# A minibinder against a Pseudonocardia nuclease family protein

Our target is a bifunctional nuclease family protein from Pseudonocardia sp., or possibly one domain of it.

Here is its sequence: MRDVDLFAVGLDVHERQPLLLLREVAGLRRLLPIWVGVPEANAIELERHHAQLPRPMTHQLVGQIVESFDRRLEQVCITSLRAGLFHAELIFDSGVRVSSRASDAVAVALHQRAPIRVEDSVLDEAGLSNAQVVSVDQPEEGIDAGSQAEELERFRRFLDTTSPEDFDTD

And here is the 63-residue minibinder we start from: MKIIILEFKKTEEGYKRALEVAEEILKDVENRKKYKKVRVLMVTPPEDENKIYLLVALEPKKQ

The starting site has two main parts. The binder's first strand pairs with the target's backbone at Gln132 and Val134. Its second strand runs along target residues Phe7 to Val13, with side chains reaching Leu19 and Trp35.

Every structure we discuss is predicted, and every outcome comes from a model's rating of the interface, with nothing measured. Each mutant is built on, and compared with, the best design so far, which I call the reference.

## The helix and the strand ends

We begin on the binder's helix with glutamate 20 to arginine. The glutamate has no lasting contact with the target. By the score, this mutant is level with the reference, so we leave it behind. Arg20 lies against the target's Gln148 and hydrogen bonds to it, but a new contact evidently need not bring a benefit.

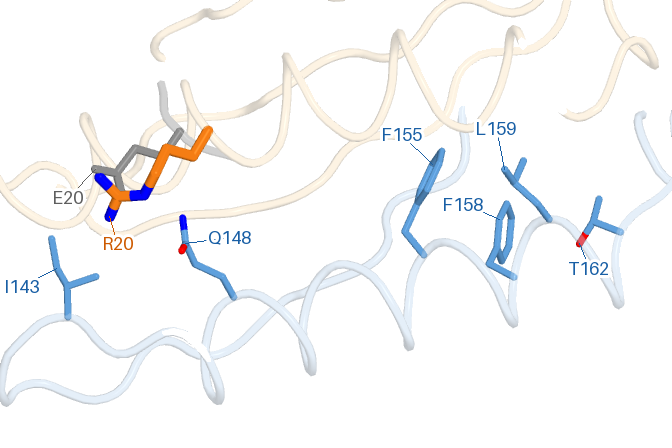
Glutamate 20 (gray) to arginine (orange), with target residues in blue, including Gln148 and Phe155. Throughout, dashed lines are the polar contacts of just the one model drawn; the description keeps to bonds found in a majority of the models.

Next come glutamate 7 to tryptophan and arginine 39 to valine. Glu7 touches the target's Val133 and pairs with the backbone of Val134, while Arg39 rests on target Trp35. The result is again a tie, and the reference stands. The binder shifts, with Val39 still on Trp35 and Trp7 only grazing target Gln138 and Pro139. A new contact between binder Val29 and target Phe155 may offset the lost pairing.

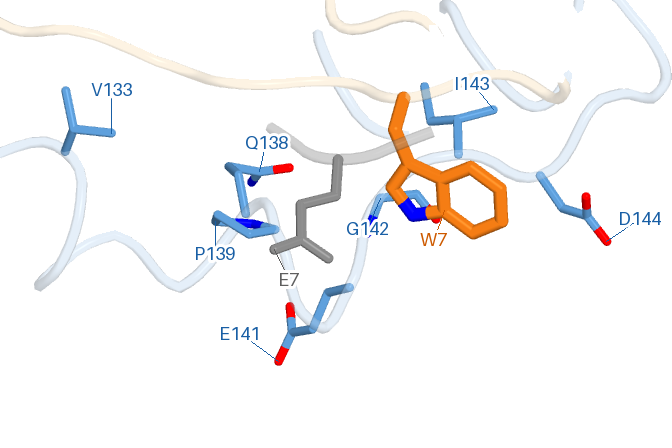
Glutamate 7 to tryptophan, with target Val133, Gln138 and Pro139.

Now take glutamate 24 to aspartate with proline 46 to valine. Glu24 has no regular partner, and Pro46, just past the second strand, sits on target Phe7. This mutant outperforms the reference in silico and replaces it. In a shifted pose, Asp24 meets target Leu152, while Val46 contacts Leu6, Phe7 and Arg48 and makes a backbone hydrogen bond with Phe7. Valine has the amide hydrogen that proline lacks, so it plausibly extends the strand pairing, though we cannot divide the credit between the mutations.

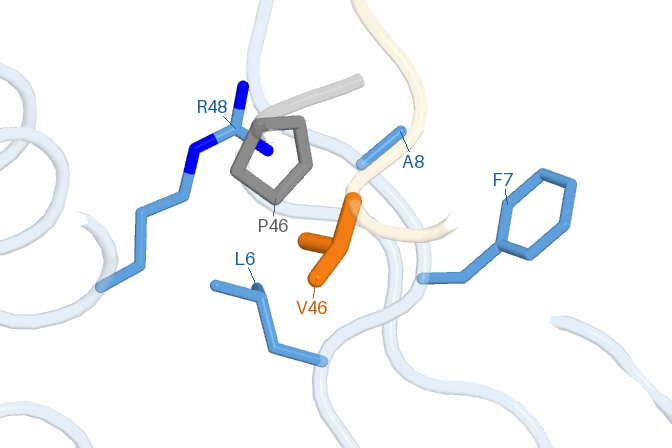
Proline 46 to valine, with target Leu6, Phe7, Ala8 and Arg48.

## Along the paired strands

What about methionine 42 to phenylalanine? The methionine's backbone hydrogen bonds to target Leu11. The mutant is inferior by the score, and the model can no longer place the binder reliably. Perhaps a rigid ring fits poorly where a flexible chain is tolerated, but we have no dependable contacts to check.

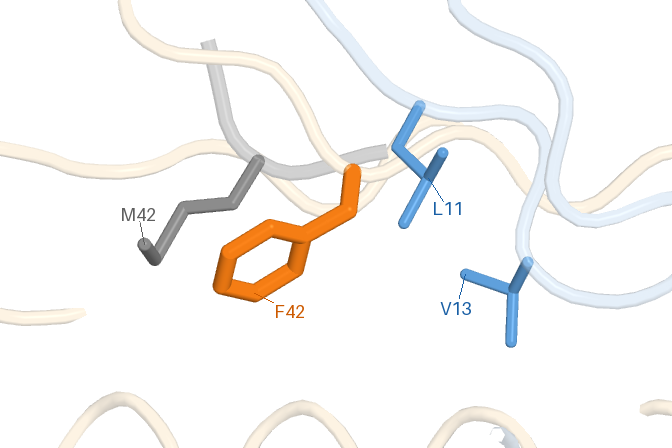
Methionine 42 to phenylalanine, beside target Leu11 and Val13.

The next mutant combines methionine 42 to tyrosine, at that same position, with isoleucine 5 to tryptophan. Ile5 touches target Ala131 and Val133 and pairs with Val134. This one underperforms badly in silico, again without a trustworthy pose. That fits a dislike of rings at position 42, although the bulky tryptophan could also disturb the first strand.

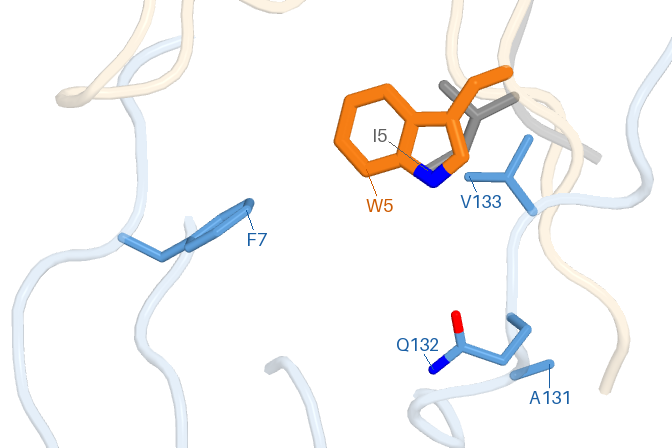
Isoleucine 5 to tryptophan, with target Ala131, Gln132 and Val133.

At the end of the second strand we have proline 45 to glutamine. The proline only brushes target Phe7, Ala8 and Arg48. By the score, the mutant is inferior. Gln45 does settle against Phe7, but the first strand's contacts rearrange, and binder Lys2 loses target Phe158. The proline may matter more for holding the backbone's shape than for what it touches.

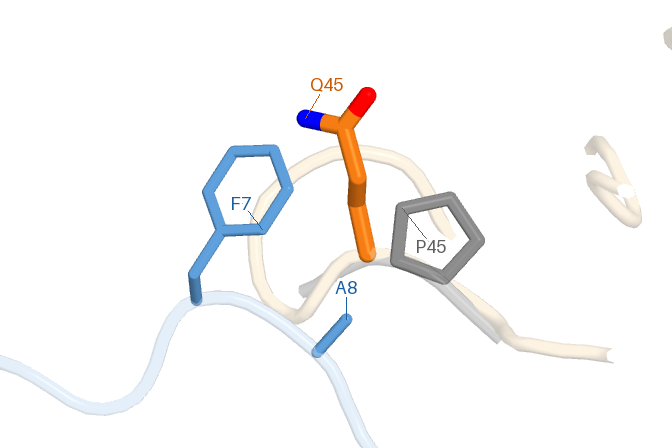
Proline 45 to glutamine, next to target Phe7 and Ala8.

## Across the helix and both strands

Consider alanine 22 to lysine together with lysine 34 to glutamate. Ala22, on the helix, contacts target Val13, and Lys34, in a loop, lies at the fringe of target Asp160. The score is essentially unmoved, and neither mutation is kept. Both new side chains lack a steady partner. As the binder shifts, its Met1 gains target Leu19, Pro33 and Trp35 while contacts with Phe155, Phe158 and Asp160 are lost, which may be an even trade.

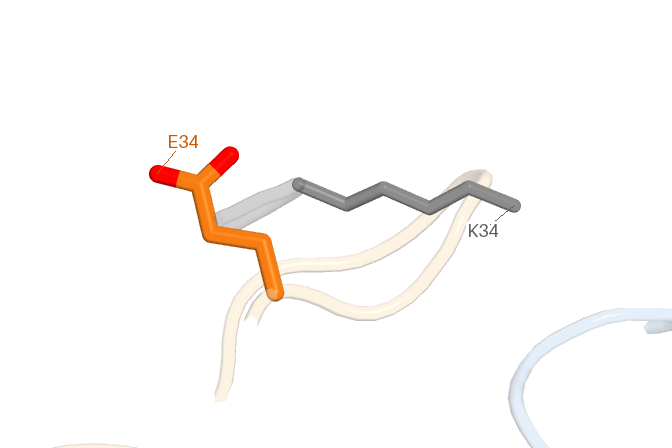
Lysine 34 to glutamate, with the old binder overlaid on the new pose and no target residue near enough to draw.

Then we have lysine 2 to leucine and threonine 44 to valine. Lys2 leans on target Phe158, and Thr44 hydrogen bonds to target Val9 and Arg48. The pair is superior by the score, so both go forward. Leu2 touches Phe167 as well as Phe158, an aromatic setting that should suit a hydrocarbon chain. Val44, a good strand former, keeps the backbone pairing with Val9 and gives up Arg48, which now forms a salt bridge with binder Glu49. Either mutation could be responsible.

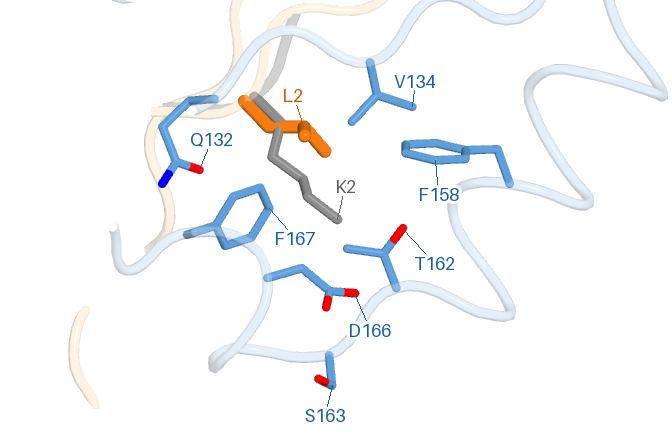
Lysine 2 to leucine, among target residues including Phe158 and Phe167.

Our next pair is arginine 17 to lysine and leucine 41 to alanine. Arg17 just reaches target Gln148, while Leu41 lies on target Asp12 and Leu19. In silico, the mutant underperforms by a wide margin. Lys17 contacts Gln148, but Ala41 hardly reaches the leucine's old partners. Lost hydrophobic packing at position 41 seems the likelier cause, though it is not tested alone.

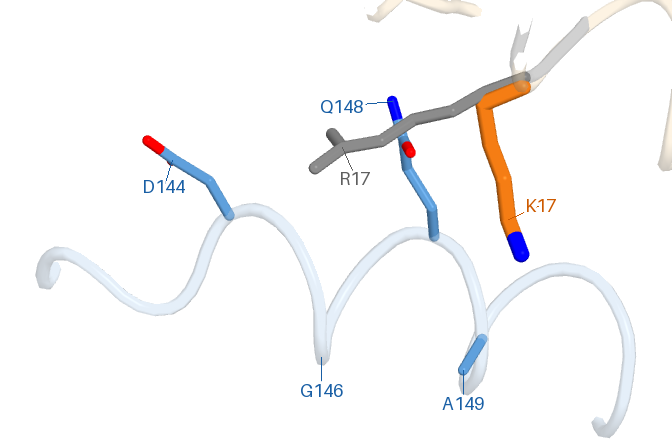
Arginine 17 to lysine, with target Asp144, Gln148 and Ala149.

Now try isoleucine 25 to leucine with valine 40 to glutamine. Ile25 sits against target Phe155, and Val40 both touches target Val13 and pairs with its backbone. This mutant is far inferior by the score, and its placement is too uncertain to read contacts from. A polar glutamine may be a poor neighbor for Val13, or leucine's different branching may spoil the fit against Phe155.

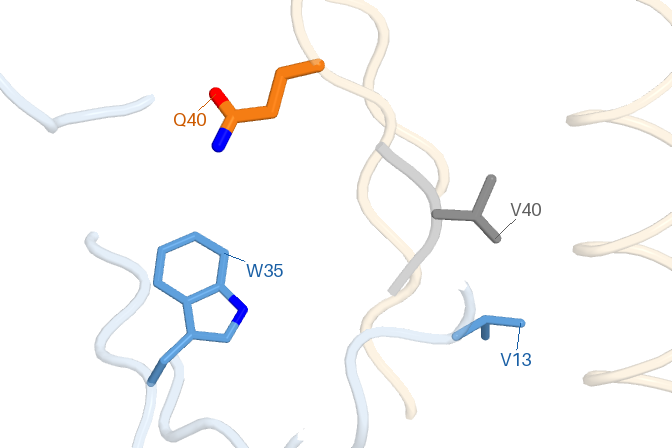
Valine 40 to glutamine, overlaid on the earlier design's pose, with target Val13 and Trp35.

## The first strand and its surroundings

Here is a single mutation, isoleucine 5 to glutamine. In the current reference, Ile5 only skims the target from Val133 to Val136. The mutant outperforms in silico and becomes our reference. Gln5 makes backbone hydrogen bonds with Val134 and Val136, and binder Leu41 and Val43 pick up target Leu21. Since those bonds belong to the main chain, glutamine probably helps indirectly, by letting the strand seat better.

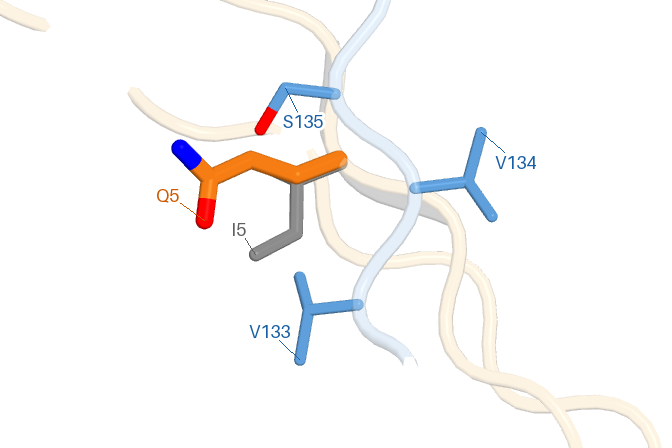
Isoleucine 5 to glutamine, alongside target Val133, Val134 and Ser135.

We move to glutamate 7 to arginine plus proline 60 to threonine. Glu7 is now in marginal contact with target Gln138 and Glu151, and Pro60, on the third strand, rests on target Phe167. The score finds this mutant greatly inferior. Locally, Arg7 looks attractive, with a salt bridge to target Asp137 and backbone bonds to Val136 and Gln138. But the pose shifts, Thr60 meets target Pro164, and the binder's helix loses contacts with Val13, Phe155 and Leu159. Those losses may outweigh the local gain.

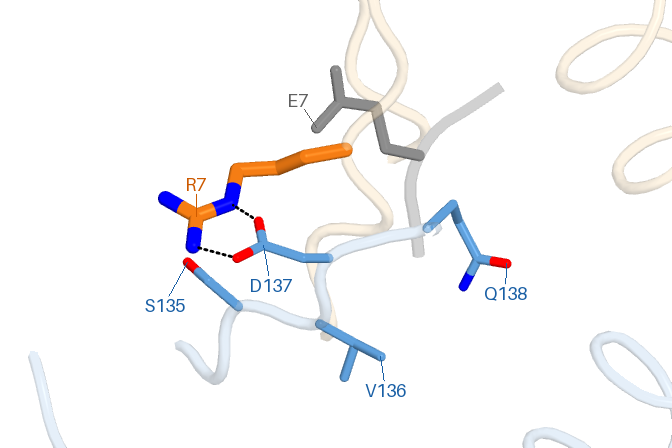
Glutamate 7 to arginine, with target Ser135 through Gln138.

Another mutant pairs glutamine 5 to aspartate with glutamate 7 to alanine. Recall that Gln5 bonds to target Val134 and Val136, while Glu7 touches little. This combination underperforms in silico. Asp5 loses the pairing, Ala7 makes only glancing contacts, and binder Ile3 loses its backbone bond to Val134. Aspartate's low preference for strands is a reasonable explanation, though the alanine may contribute.

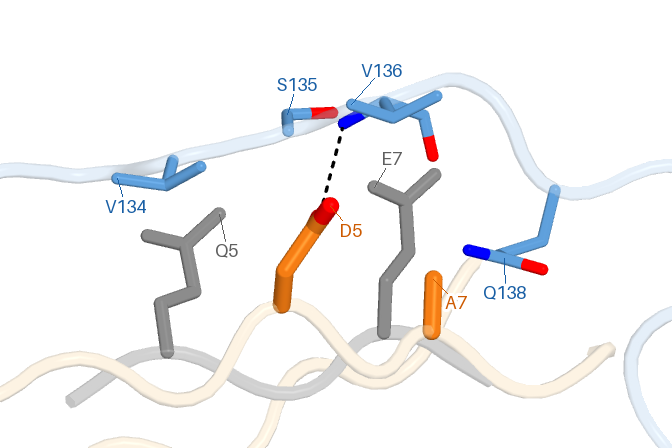
Glutamine 5 to aspartate and glutamate 7 to alanine, with the old binder overlaid on the new pose near target Val134, Ser135, Val136 and Gln138.

## Around the target's aromatic residues

Next are isoleucine 4 to tryptophan and tyrosine 35 to leucine. Ile4 contacts target Phe155 and Phe158, and Tyr35, in a loop, contacts Phe167. The mutant is markedly inferior by the score. Trp4 keeps both phenylalanines and adds target Val134, Val136 and Arg154, while Leu35 lies on Leu159. However, the binder moves, and its helix loses contacts with target Val13, Phe155 and Arg156. The large ring may act as a wedge, and removing the tyrosine may cost something too.

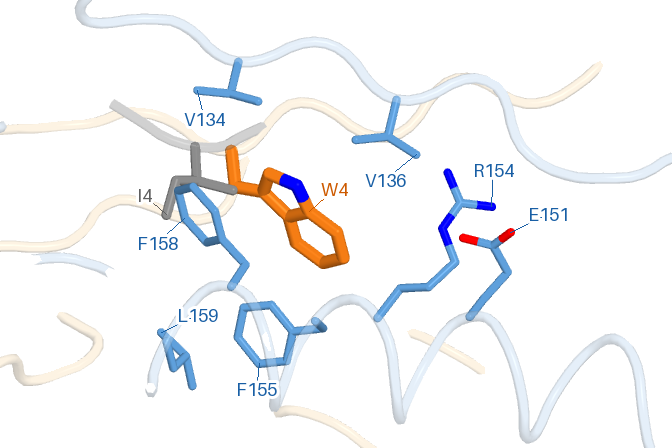
Isoleucine 4 to tryptophan, with target Val134, Val136, Arg154, Phe155 and Phe158.

Beside the binder's Tyr35, we change lysine 34 to arginine. The lysine scarcely reaches target Leu159 and Thr162. In silico it is a draw, and we keep the lysine. Arg34 stays just as peripheral, which may be why it matters little, even though binder Met1 gains a backbone bond to target Phe167.

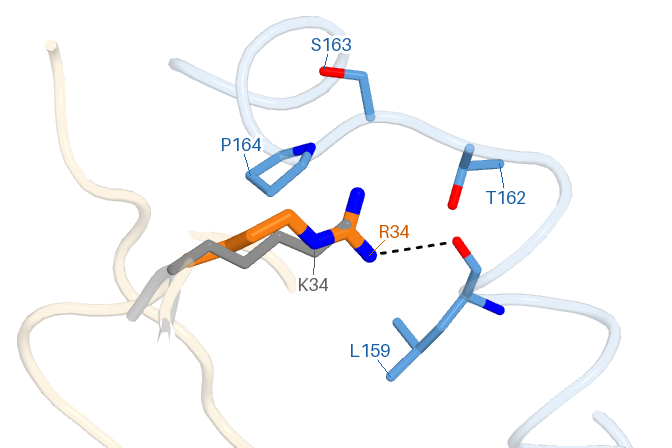
Lysine 34 to arginine, near target Leu159, Thr162 and Pro164.

Now four mutations arrive together: isoleucine 4 to valine, glutamate 7 to aspartate, valine 21 to leucine and leucine 41 to phenylalanine. On the target, Ile4 touches Phe155 and Phe158, Glu7 grazes Gln138 and Glu151, Val21 meets Gln148, and Leu41 covers Asp12, Leu19 and Leu21. This mutant outperforms the reference in silico, and all four are kept. Val4 retains both phenylalanines, Asp7 remains marginal, and the binder's new Leu21 lies against target Glu151 and Leu152. Phe41 holds the leucine's partners and extends to target Pro33 and Trp35. Fuller coverage of that largely hydrophobic patch is an appealing explanation, but no mutation here is isolated.

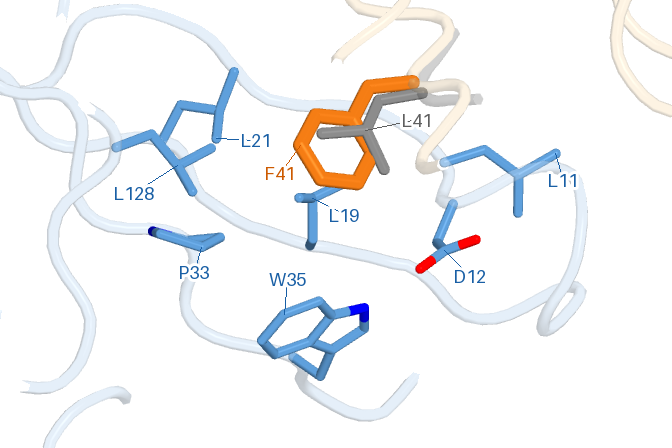
Leucine 41 to phenylalanine, with target Asp12, Leu19, Leu21, Pro33 and Trp35.

## The whole interface

That last mutant is our best design overall, far superior to the start by the score, with a confidently predicted interface. It carries Leu2, Val4, Gln5, Asp7, Leu21, Asp24, Phe41, Val44 and Val46.

Here is its sequence: MLIVQLDFKKTEEGYKRALELAEDILKDVENRKKYKKVRVFMVVPVEDENKIYLLVALEPKKQ

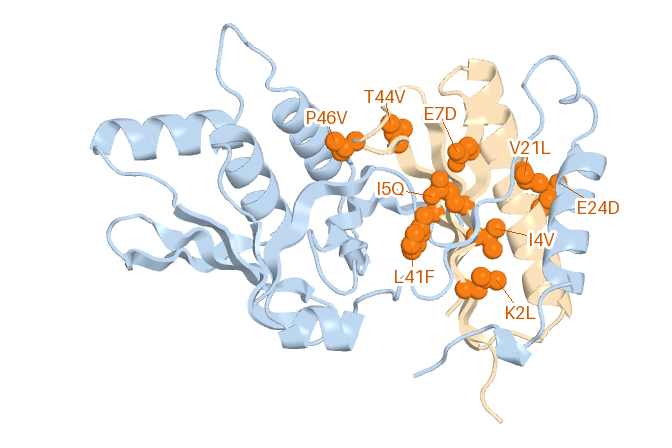
The final complex, with the target in pale blue, the binder in pale orange and side chains that differ from the start as orange spheres.

So what does this target want? The predictions favor backbone pairing along two edges. Binder positions 40, 42, 44 and 46 pair with target Val13, Leu11, Val9 and Phe7, using valines at 40, 44 and 46 and a flexible methionine at 42, with proline retained at 45. Binder positions 3 and 5 pair with target Gln132 and Val134, with glutamine preferred at 5.

They also favor well-sized hydrophobic side chains: a large one at binder position 41 over target Leu19, Leu21, Pro33 and Trp35, and aliphatic ones at 2, 4, 21 and 25 against target Leu152, Phe155, Phe158 and Phe167.

They disfavor an aromatic ring at binder position 42 and glutamine at 45. With less certainty, because these come in paired mutations, they argue against alanine at 41, glutamine at 40, aspartate at 5 and tryptophan at 4 or 5. And they give us reason to distrust extra local contacts that come at the expense of the helix's packing against the target.